The target was the H/ACA RNA-protein complex component Gar1: MRRVGTVVRTAQGLAVLRADESDESHDTDDPDDRYRDEIGTPVLDDSLEEVGRVVDVFGPVDRPFLAVTPDDDVHLPSLVGGTLYAR

The starting binder was a nanobody, numbered here sequentially along its chain: QVQLVESGGALVQPGGSLRLSCAASGFTSSYASMSWYRQAPGKEREWVAAINRGGGGTSYEDSVKGRFTISRDDARNTVYLQMNSLKPEDTAVYYCARWALEGGEPALYWGQGTQVTVSS

Computed backbone of the complex, before any changes:
């Protein structure tokens, strides 16, 4: 179980996460691609219930934003301020 | 000023192929990740595929892996979705989307969509 980021806002039906700045555990062949493996990944809330999946990574390479599409029954505004995780 | 324009949607028979295009204009950065979504009738919009800013990183929703290929031409600021072995469940309006930062804040931009119908 690893932290993906903290939900900082919503936009057009998606949760926008900011990645943690202290994480250097990403091991990719290309520094610009360090978060590419996150796209498509299911994410969980702090109760370990699946709430959606990562659909995009954008912004600064060192500390990007991630976009998460919520599962159908998830109340999107309630995610703001929370941390999301991946297996 | 900012625009994404999808094209290439059509009616096709099962097993057919289509290539969708998404032309982007008005953006200040040509390197952002691009993604395709789709919305079937009566359903929420769902993610289909994404391509990172360098073009080397691609990812796909499980049901389209091996059938769909996303690619980009950064010189023309265009993203493509090659769809092969189409199935009736692929019927949807397909949207491209791009995030950008405006004053340090995330902003999502959508196109108007292009209709793909897979039916005999």
């Amino acid at each position: 179980m690893r932290r993906v980021g903290t939900v900082v806002r919503t936009a057009q039906g998606l949760a926008v996460l900011r990645a943690d700045e202290s994480d250097e555990s990403h091991d990719t062949d290309d520094p610009d691609d360090r978060y590419r493996d996150e796209i498509g990944t299911p994410v969980l809330d702090d109760s370990l219930e699946e709430v959606g999946r990562v659909v995009d990574v954008f912004g600064p390479v060192d500390r990007p934003f991630l976009a998460v599409t919520p599962d159908d029954d998830v109340h999107l505004p309630s995610l703001v301020g929370g941390t999301l995780y991946a297996r | 000023q900012v625009q994404l324009v999808e094209s290439g949607g059509a009616l096709v028979q099962p097993g057919g192929s289509l290539r969708l295009s998404c032309a982007a204009s008005g953006f200040t950065s040509s390197y952002a990740s691009m993604s395709w979504y789709r919305q079937a009738p009566g359903k929420e919009r769902e993610w289909v595929a994404a391509i990172n800013r360098g073009g080397g990183g691609t990812s796909y929703e499980d049901s389209v892996k091996g059938r769909f290929t996303i690619s980009r031409d950064d010189a023309r600021n265009t993203v493509y979705l090659q769809m092969n072995s189409l199935k009736p469940e692929d019927t949807a309006v397909y949207y491209c989307a791009r995030w950008a930062l405006e004053g340090g804040e995330p902003a999502l931009y959508w196109g108007q969509g292009t209709q793909v119908t897979v039916s005999s």

All structures and effects described here were predicted computationally, and none was tested at the bench.

When introduced into the starting binder, Trp99→Tyr impaired predicted binding. This CDR3 tryptophan had rested on Ala11, Leu14, Val16, Asp56, Phe58 and Ala67, a largely hydrophobic patch on the target's strands. The mutant could not be placed reliably, perhaps because a single ring covered too little of that surface, and the starting sequence remained the working design.

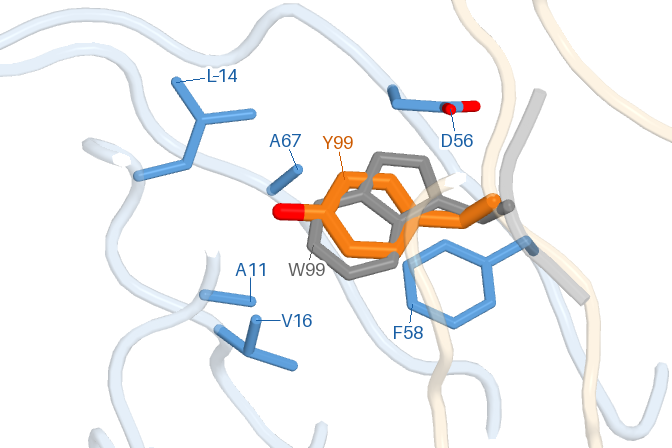
Trp99→Tyr, with the old side chain in gray, the new one in orange, and target residues including Leu14, Val16 and Phe58 in blue. Only one of the repeated predictions is pictured each time, with dashes for its possible hydrogen bonds; the discussion ignores those that don't recur across predictions.

The binder was next altered by Ser33→Tyr/Trp99→Val, and its modelled grip loosened. Ser33 in CDR1 had only grazed target Asp56 and Val57. No convincing complex emerged; losing the indole was a likely cause, although the bulky tyrosine may also have contributed.

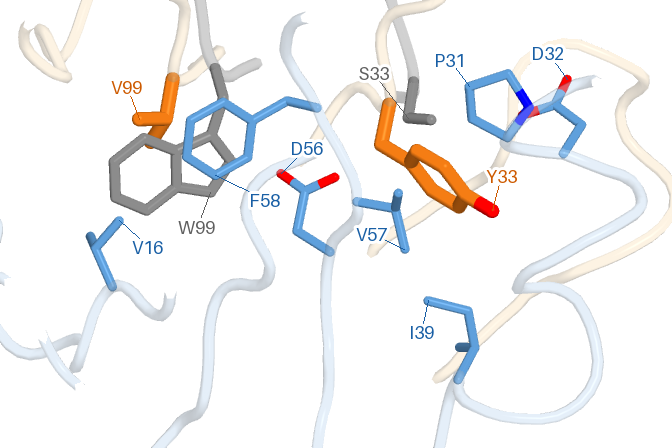
Ser33→Tyr/Trp99→Val, with target residues including Asp56, Val57 and Phe58.

Predicted affinity for the Asn52→His mutant stayed about the same. The CDR2 asparagine had scarcely reached target Arg36, whereas histidine lay against Asp32, Arg36 and Ile39. The extra contact brought no clear benefit, and the substitution was not kept.

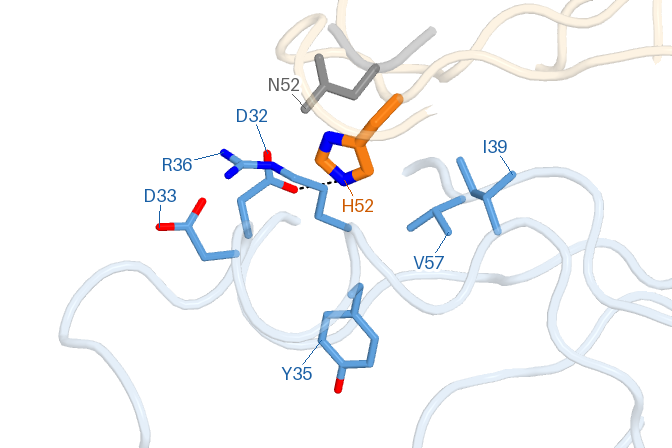
Asn52→His, with target residues including Asp32, Arg36 and Ile39.

In the Gly57→Thr/Trp99→Gly mutant, predicted recognition of the target was far poorer. Gly57 in CDR2 had made no lasting contact, while Trp99 had covered the hydrophobic patch. Removing that whole side chain probably explained the lack of a dependable binding mode, but the threonine was not tested separately.

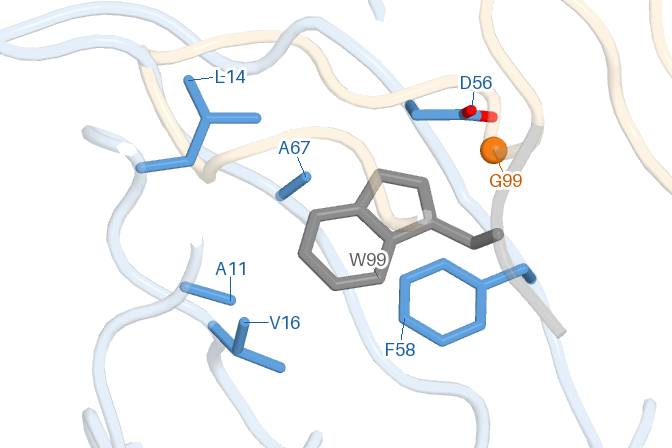
Trp99→Gly, laid onto the earlier design's pose, with target residues including Leu14, Val16 and Phe58.

Introducing Ser59→Thr had essentially no effect on predicted binding. The CDR2 serine had leaned on target Ile39; threonine kept that contact, reached Gly40 and hydrogen-bonded to target Arg53. Binder Ser33, Ala50 and Tyr60 also gained contacts, to target Asp56, Val55 and Arg53 respectively. Why all this yielded no advantage was unclear, and serine stayed.

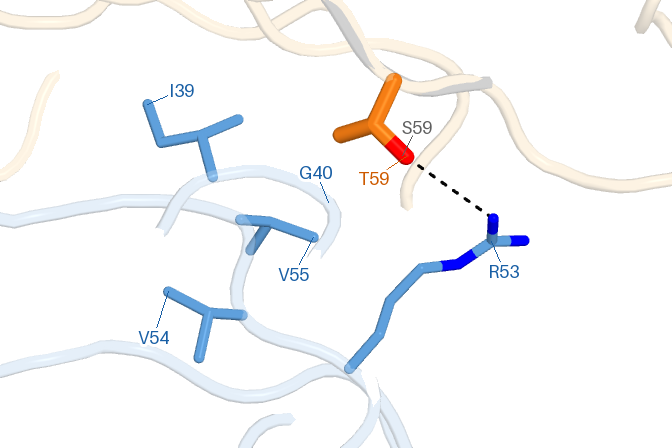
Ser59→Thr, with the old binder laid onto the new pose, near target Ile39, Gly40 and Arg53.

The substitution Ser35→Arg loosened the binder's computed grip. Ser35 in CDR1 had lightly brushed target Val55, and the mutant found no well-defined position on Gar1. A long, charged side chain may have been too much to fit beside the hydrophobic patch.

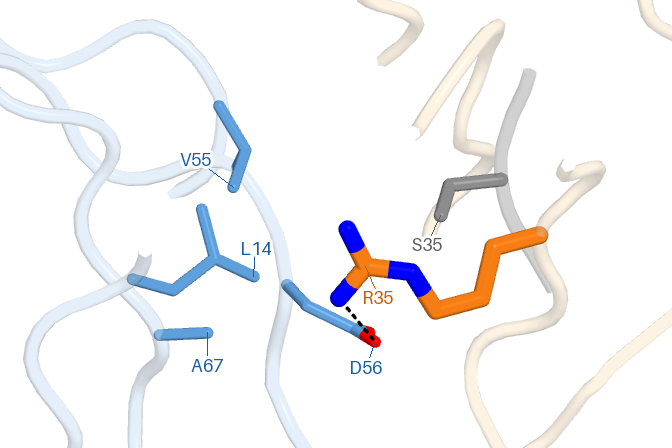
Ser35→Arg, with target Leu14, Val55, Asp56 and Ala67.

Predicted affinity for the Ser59→Gly/Gly104→Ile mutant went up. Position 59 exchanged its packing against target Ile39 for glancing contact with Ile39 and Gly40, while position 104 in CDR3 only skimmed target Phe65, before and after. These contacts did not explain the gain. The pair was carried forward as the new working design.

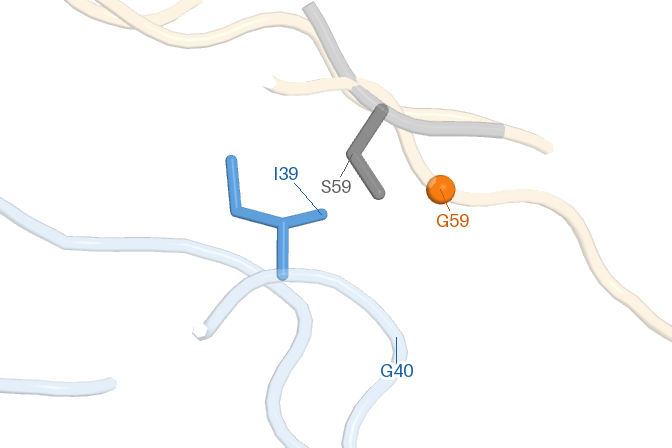
Ser59→Gly, with target Ile39 and Gly40.

In the Gly57→Gln/Leu108→Asn mutant, modelled recognition was poorer than in that new working design. Gly57 had hovered at the edge of target Arg36 and Ile39, whereas glutamine settled against Asp37 and Ile39. Position 108 in CDR3 met target Gln12 with either side chain. Binder Ser35 and Ala50 gained contacts to target Val55, and the Trp99 backbone bonded to target Asp56. The contacts thus offered no evident reason for the decline, and neither substitution could be singled out.

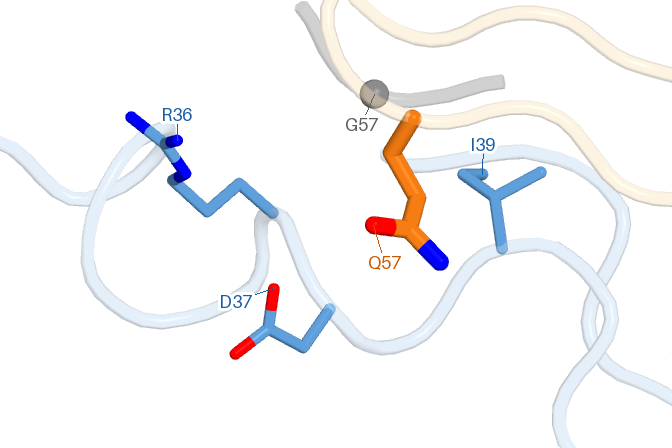
Gly57→Gln, with target Arg36, Asp37 and Ile39.

When introduced into the working design, the reversion Gly59→Ser impaired predicted binding. Glycine had made only faint contact with target Ile39 and Gly40, yet with serine the binder's placement became uncertain. Glycine therefore mattered in the presence of Ile104. Since serine and threonine had both fitted in the starting background, a simple clash seemed less likely than a context-dependent need for backbone freedom.

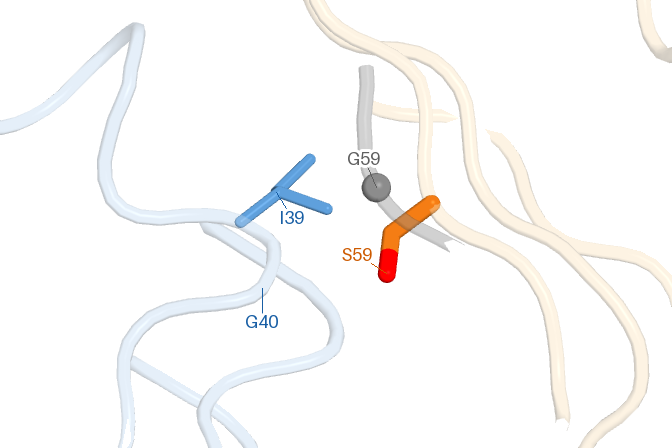
Gly59→Ser, with target Ile39 and Gly40.

The binder was then altered by Trp99→Ala, and its expected hold on the target weakened. No trustworthy complex was obtained. Presumably a methyl group could not replace an indole that had spanned target Leu14, Val16, Phe58 and their neighbours.

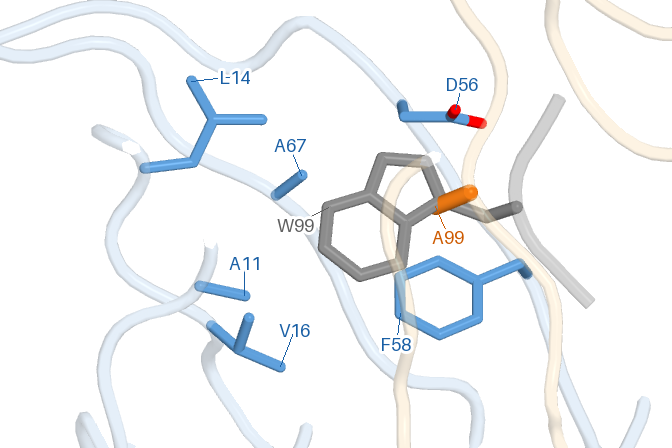
Trp99→Ala, with target residues including Leu14, Val16 and Phe58.

Predicted affinity for the Gly56→Asn mutant rose sharply. The CDR2 glycine had hardly touched Arg36 in a target loop, and asparagine now packed against it. A small polar side chain plausibly suited this charged surface and may also have steadied the glycine-rich binder loop. Asn56 joined Gly59 and Ile104 in the working design.

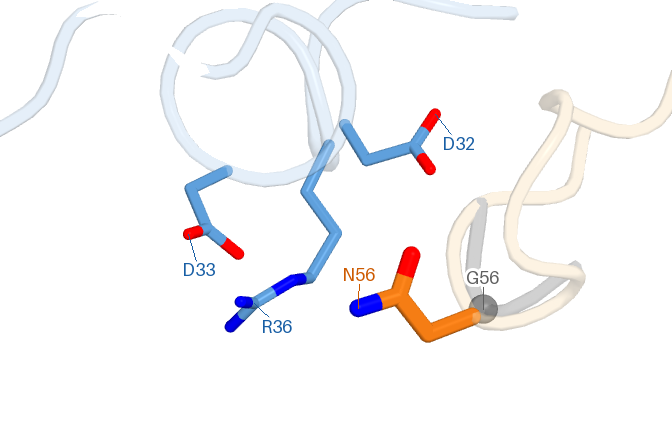
Gly56→Asn, with target Asp32, Asp33 and Arg36.

In the Asn52→Tyr mutant, computed recognition was much poorer. Asn52 by now rested against Asp32 in the target's short helix. Tyrosine hydrogen-bonded to that aspartate and spread over target Tyr35, Arg36, Ile39 and Val57, but the backbone bond from binder Gly54 to Asp32 disappeared. Histidine had been tolerated in the starting background, so the larger ring may have pushed CDR2 out of position.

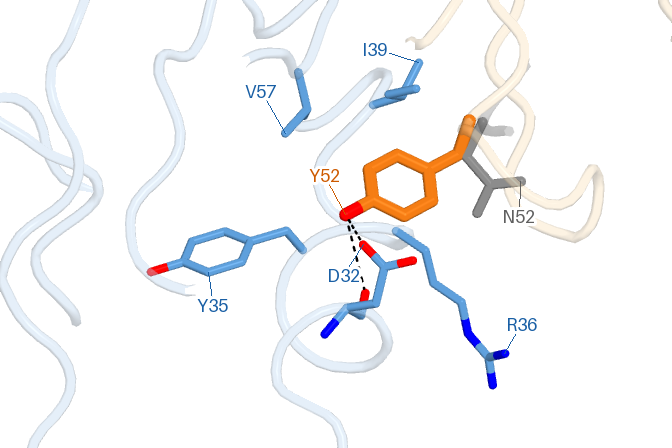
Asn52→Tyr, with target Asp32, Tyr35, Arg36, Ile39 and Val57.

Introduced together into CDR2, Arg53→Tyr/Gly54→Lys severely impaired predicted binding. Both positions kept their backbone hydrogen bonds to target Asp32, and the lysine added packing there and salt bridges to target Asp30 and Asp33. These apparently complementary contacts did not account for the result; the cost could have come from losing the arginine, the flexible glycine, or both.

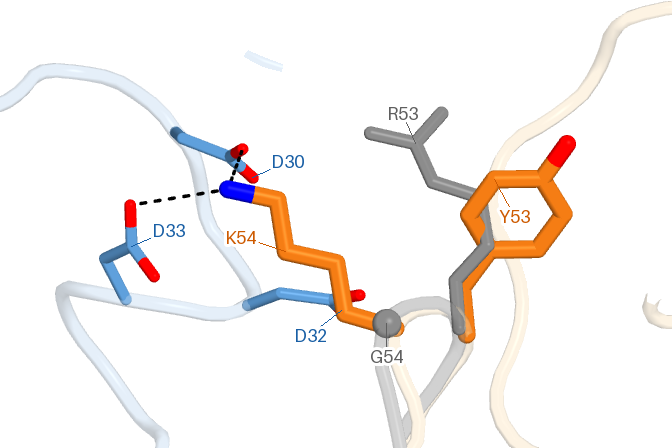
Arg53→Tyr/Gly54→Lys, with target Asp30, Asp32 and Asp33.

The binder was again altered by Gly59→Ser, now with Asn56 present, and its modelled grip loosened greatly. As before, glycine's slight contact with target Ile39 and Gly40 gave way to an ill-defined complex. Asn56 had evidently not made that glycine dispensable.

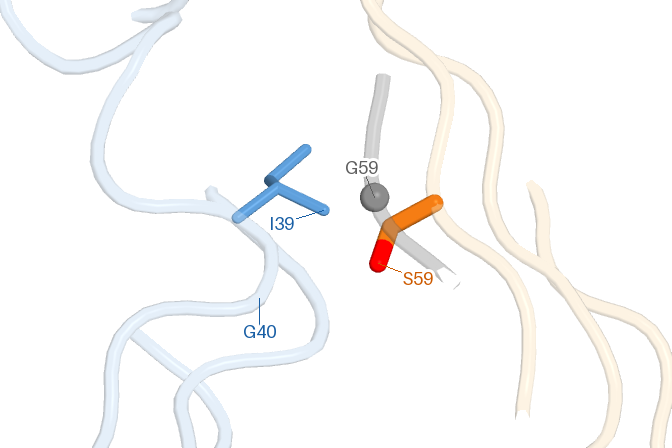
Gly59→Ser, shown beside target Ile39 and Gly40.

Predicted affinity for the Met34→Pro mutant was about unchanged. The CDR1 methionine had just reached target Asp56, and proline made no persistent contact. Binder Tyr31, Arg53 and Pro106 gained interactions with target Gly59, Val61 and Arg9 respectively. Meanwhile, binder Ser33 lost hydrogen bonds to target Asp56 and Val57, and Leu101 came away from target Phe65. Gains and losses may have cancelled, and methionine was retained.

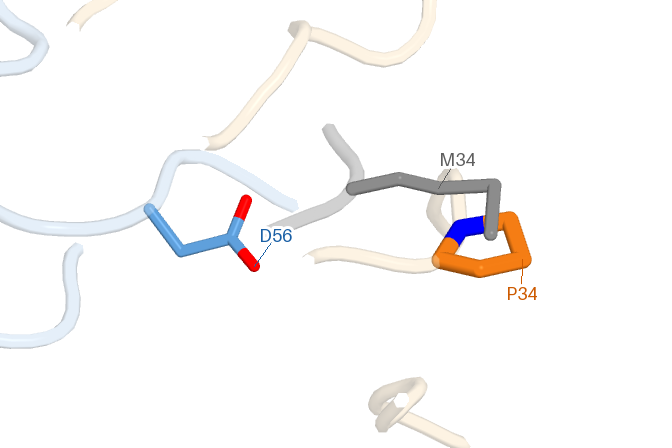
Met34→Pro, with target Asp56.

In the Gly54→Val mutant, predicted recognition was poorer. Valine lay against target Asp32 but lacked glycine's backbone hydrogen bond to it. Nonpolar contact is generally a poor exchange beside a carboxylate. However, the earlier mutant containing Lys54 had kept that bond and still fared badly, so the turn itself may have preferred glycine.

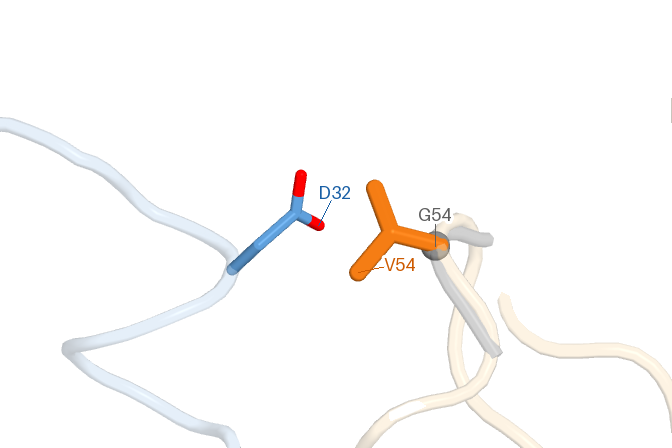
Gly54→Val, with target Asp32.

When introduced into the working design, Ser33→Thr/Gly57→Met greatly impaired computed binding. Ser33 had hydrogen-bonded to target Asp56 and to the backbone of Val57, while binder Gly57 had only grazed target Arg36 and Ile39. The mutant had no reliable binding mode. An added methyl might have disturbed the serine's network, or methionine might have reshaped CDR2; the pair did not distinguish these possibilities.

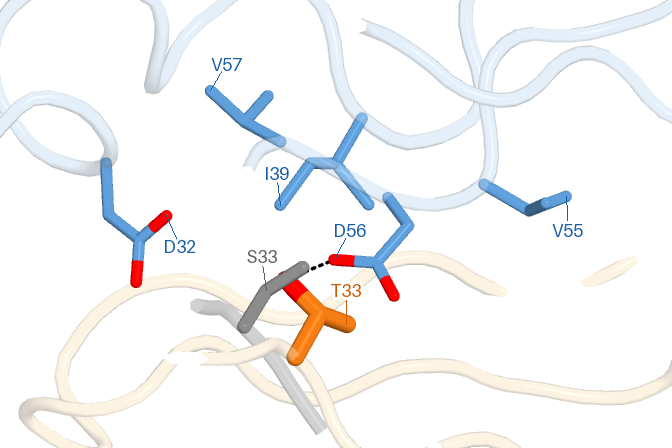
Ser33→Thr, with target residues including Val55, Asp56 and Val57.

The substitution Trp99→Met loosened the binder's predicted grip. Methionine still lay on target Leu14, Asp56 and Phe58 and added a backbone bond to Asp56, but no longer covered Ala11, Val16 or Ala67. Binder Pro106 also lost its packing against target Phe65. New contacts from binder Ser35 and Trp47, to target Val55 and Thr69 respectively, apparently could not make up for the missing indole.

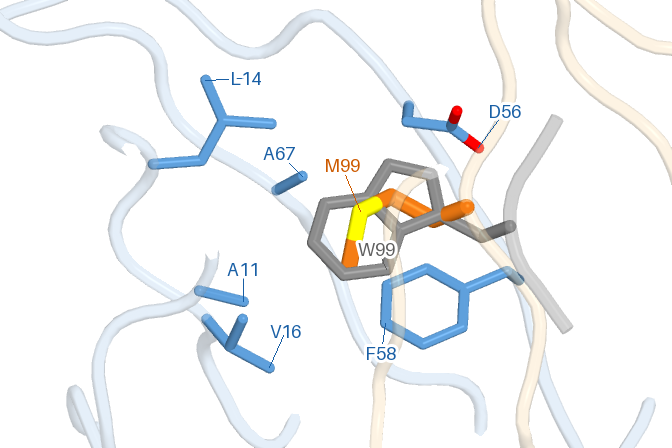
Trp99→Met, with target Ala11, Leu14, Val16, Asp56, Phe58 and Ala67.

The best design overall carried Gly56→Asn/Ser59→Gly/Gly104→Ile and was predicted to bind far better than the starting nanobody: QVQLVESGGALVQPGGSLRLSCAASGFTSSYASMSWYRQAPGKEREWVAAINRGGNGTGYEDSVKGRFTISRDDARNTVYLQMNSLKPEDTAVYYCARWALEGIEPALYWGQGTQVTVSS

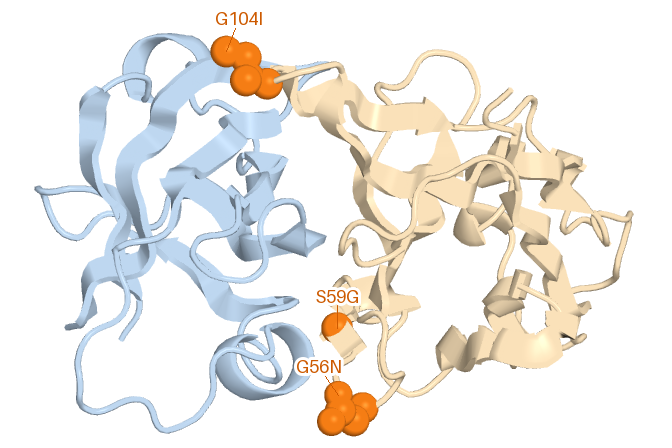
The whole final complex, with the target in pale blue, the binder in pale orange and the side chains that differ from the start as orange spheres.

Taken together, the predictions favored a binder that covered Gar1's hydrophobic strand surface with tryptophan at position 99, where tyrosine, methionine and alanine each fell short. Around it, binder Leu101 and Pro106 lay on target Phe65, and framework Trp47 on target Val55. Salt bridges joined binder Glu105 and Asp62 to target Arg9 and Arg53 respectively, although none of these supporting positions was varied. In CDR1, Tyr31 met the target's helix, while the small hydroxyl side chains of Ser33 and Ser35 bonded to target Asp56.

In CDR2, the models favored a modest side chain at 52, backbone hydrogen bonds from Arg53 and Gly54 to target Asp32, asparagine at 56 against target Arg36, and glycine at 59. That last preference was seen alongside Ile104, whose own contribution was not established. They disfavored arginine at 35, tyrosine at 52 and valine at 54. Replacements of Gly57 also fared poorly, though always with a second substitution. Additional contacts alone were an unreliable guide to predicted affinity, and preserving the tryptophan and the shape of CDR2 appeared to matter more.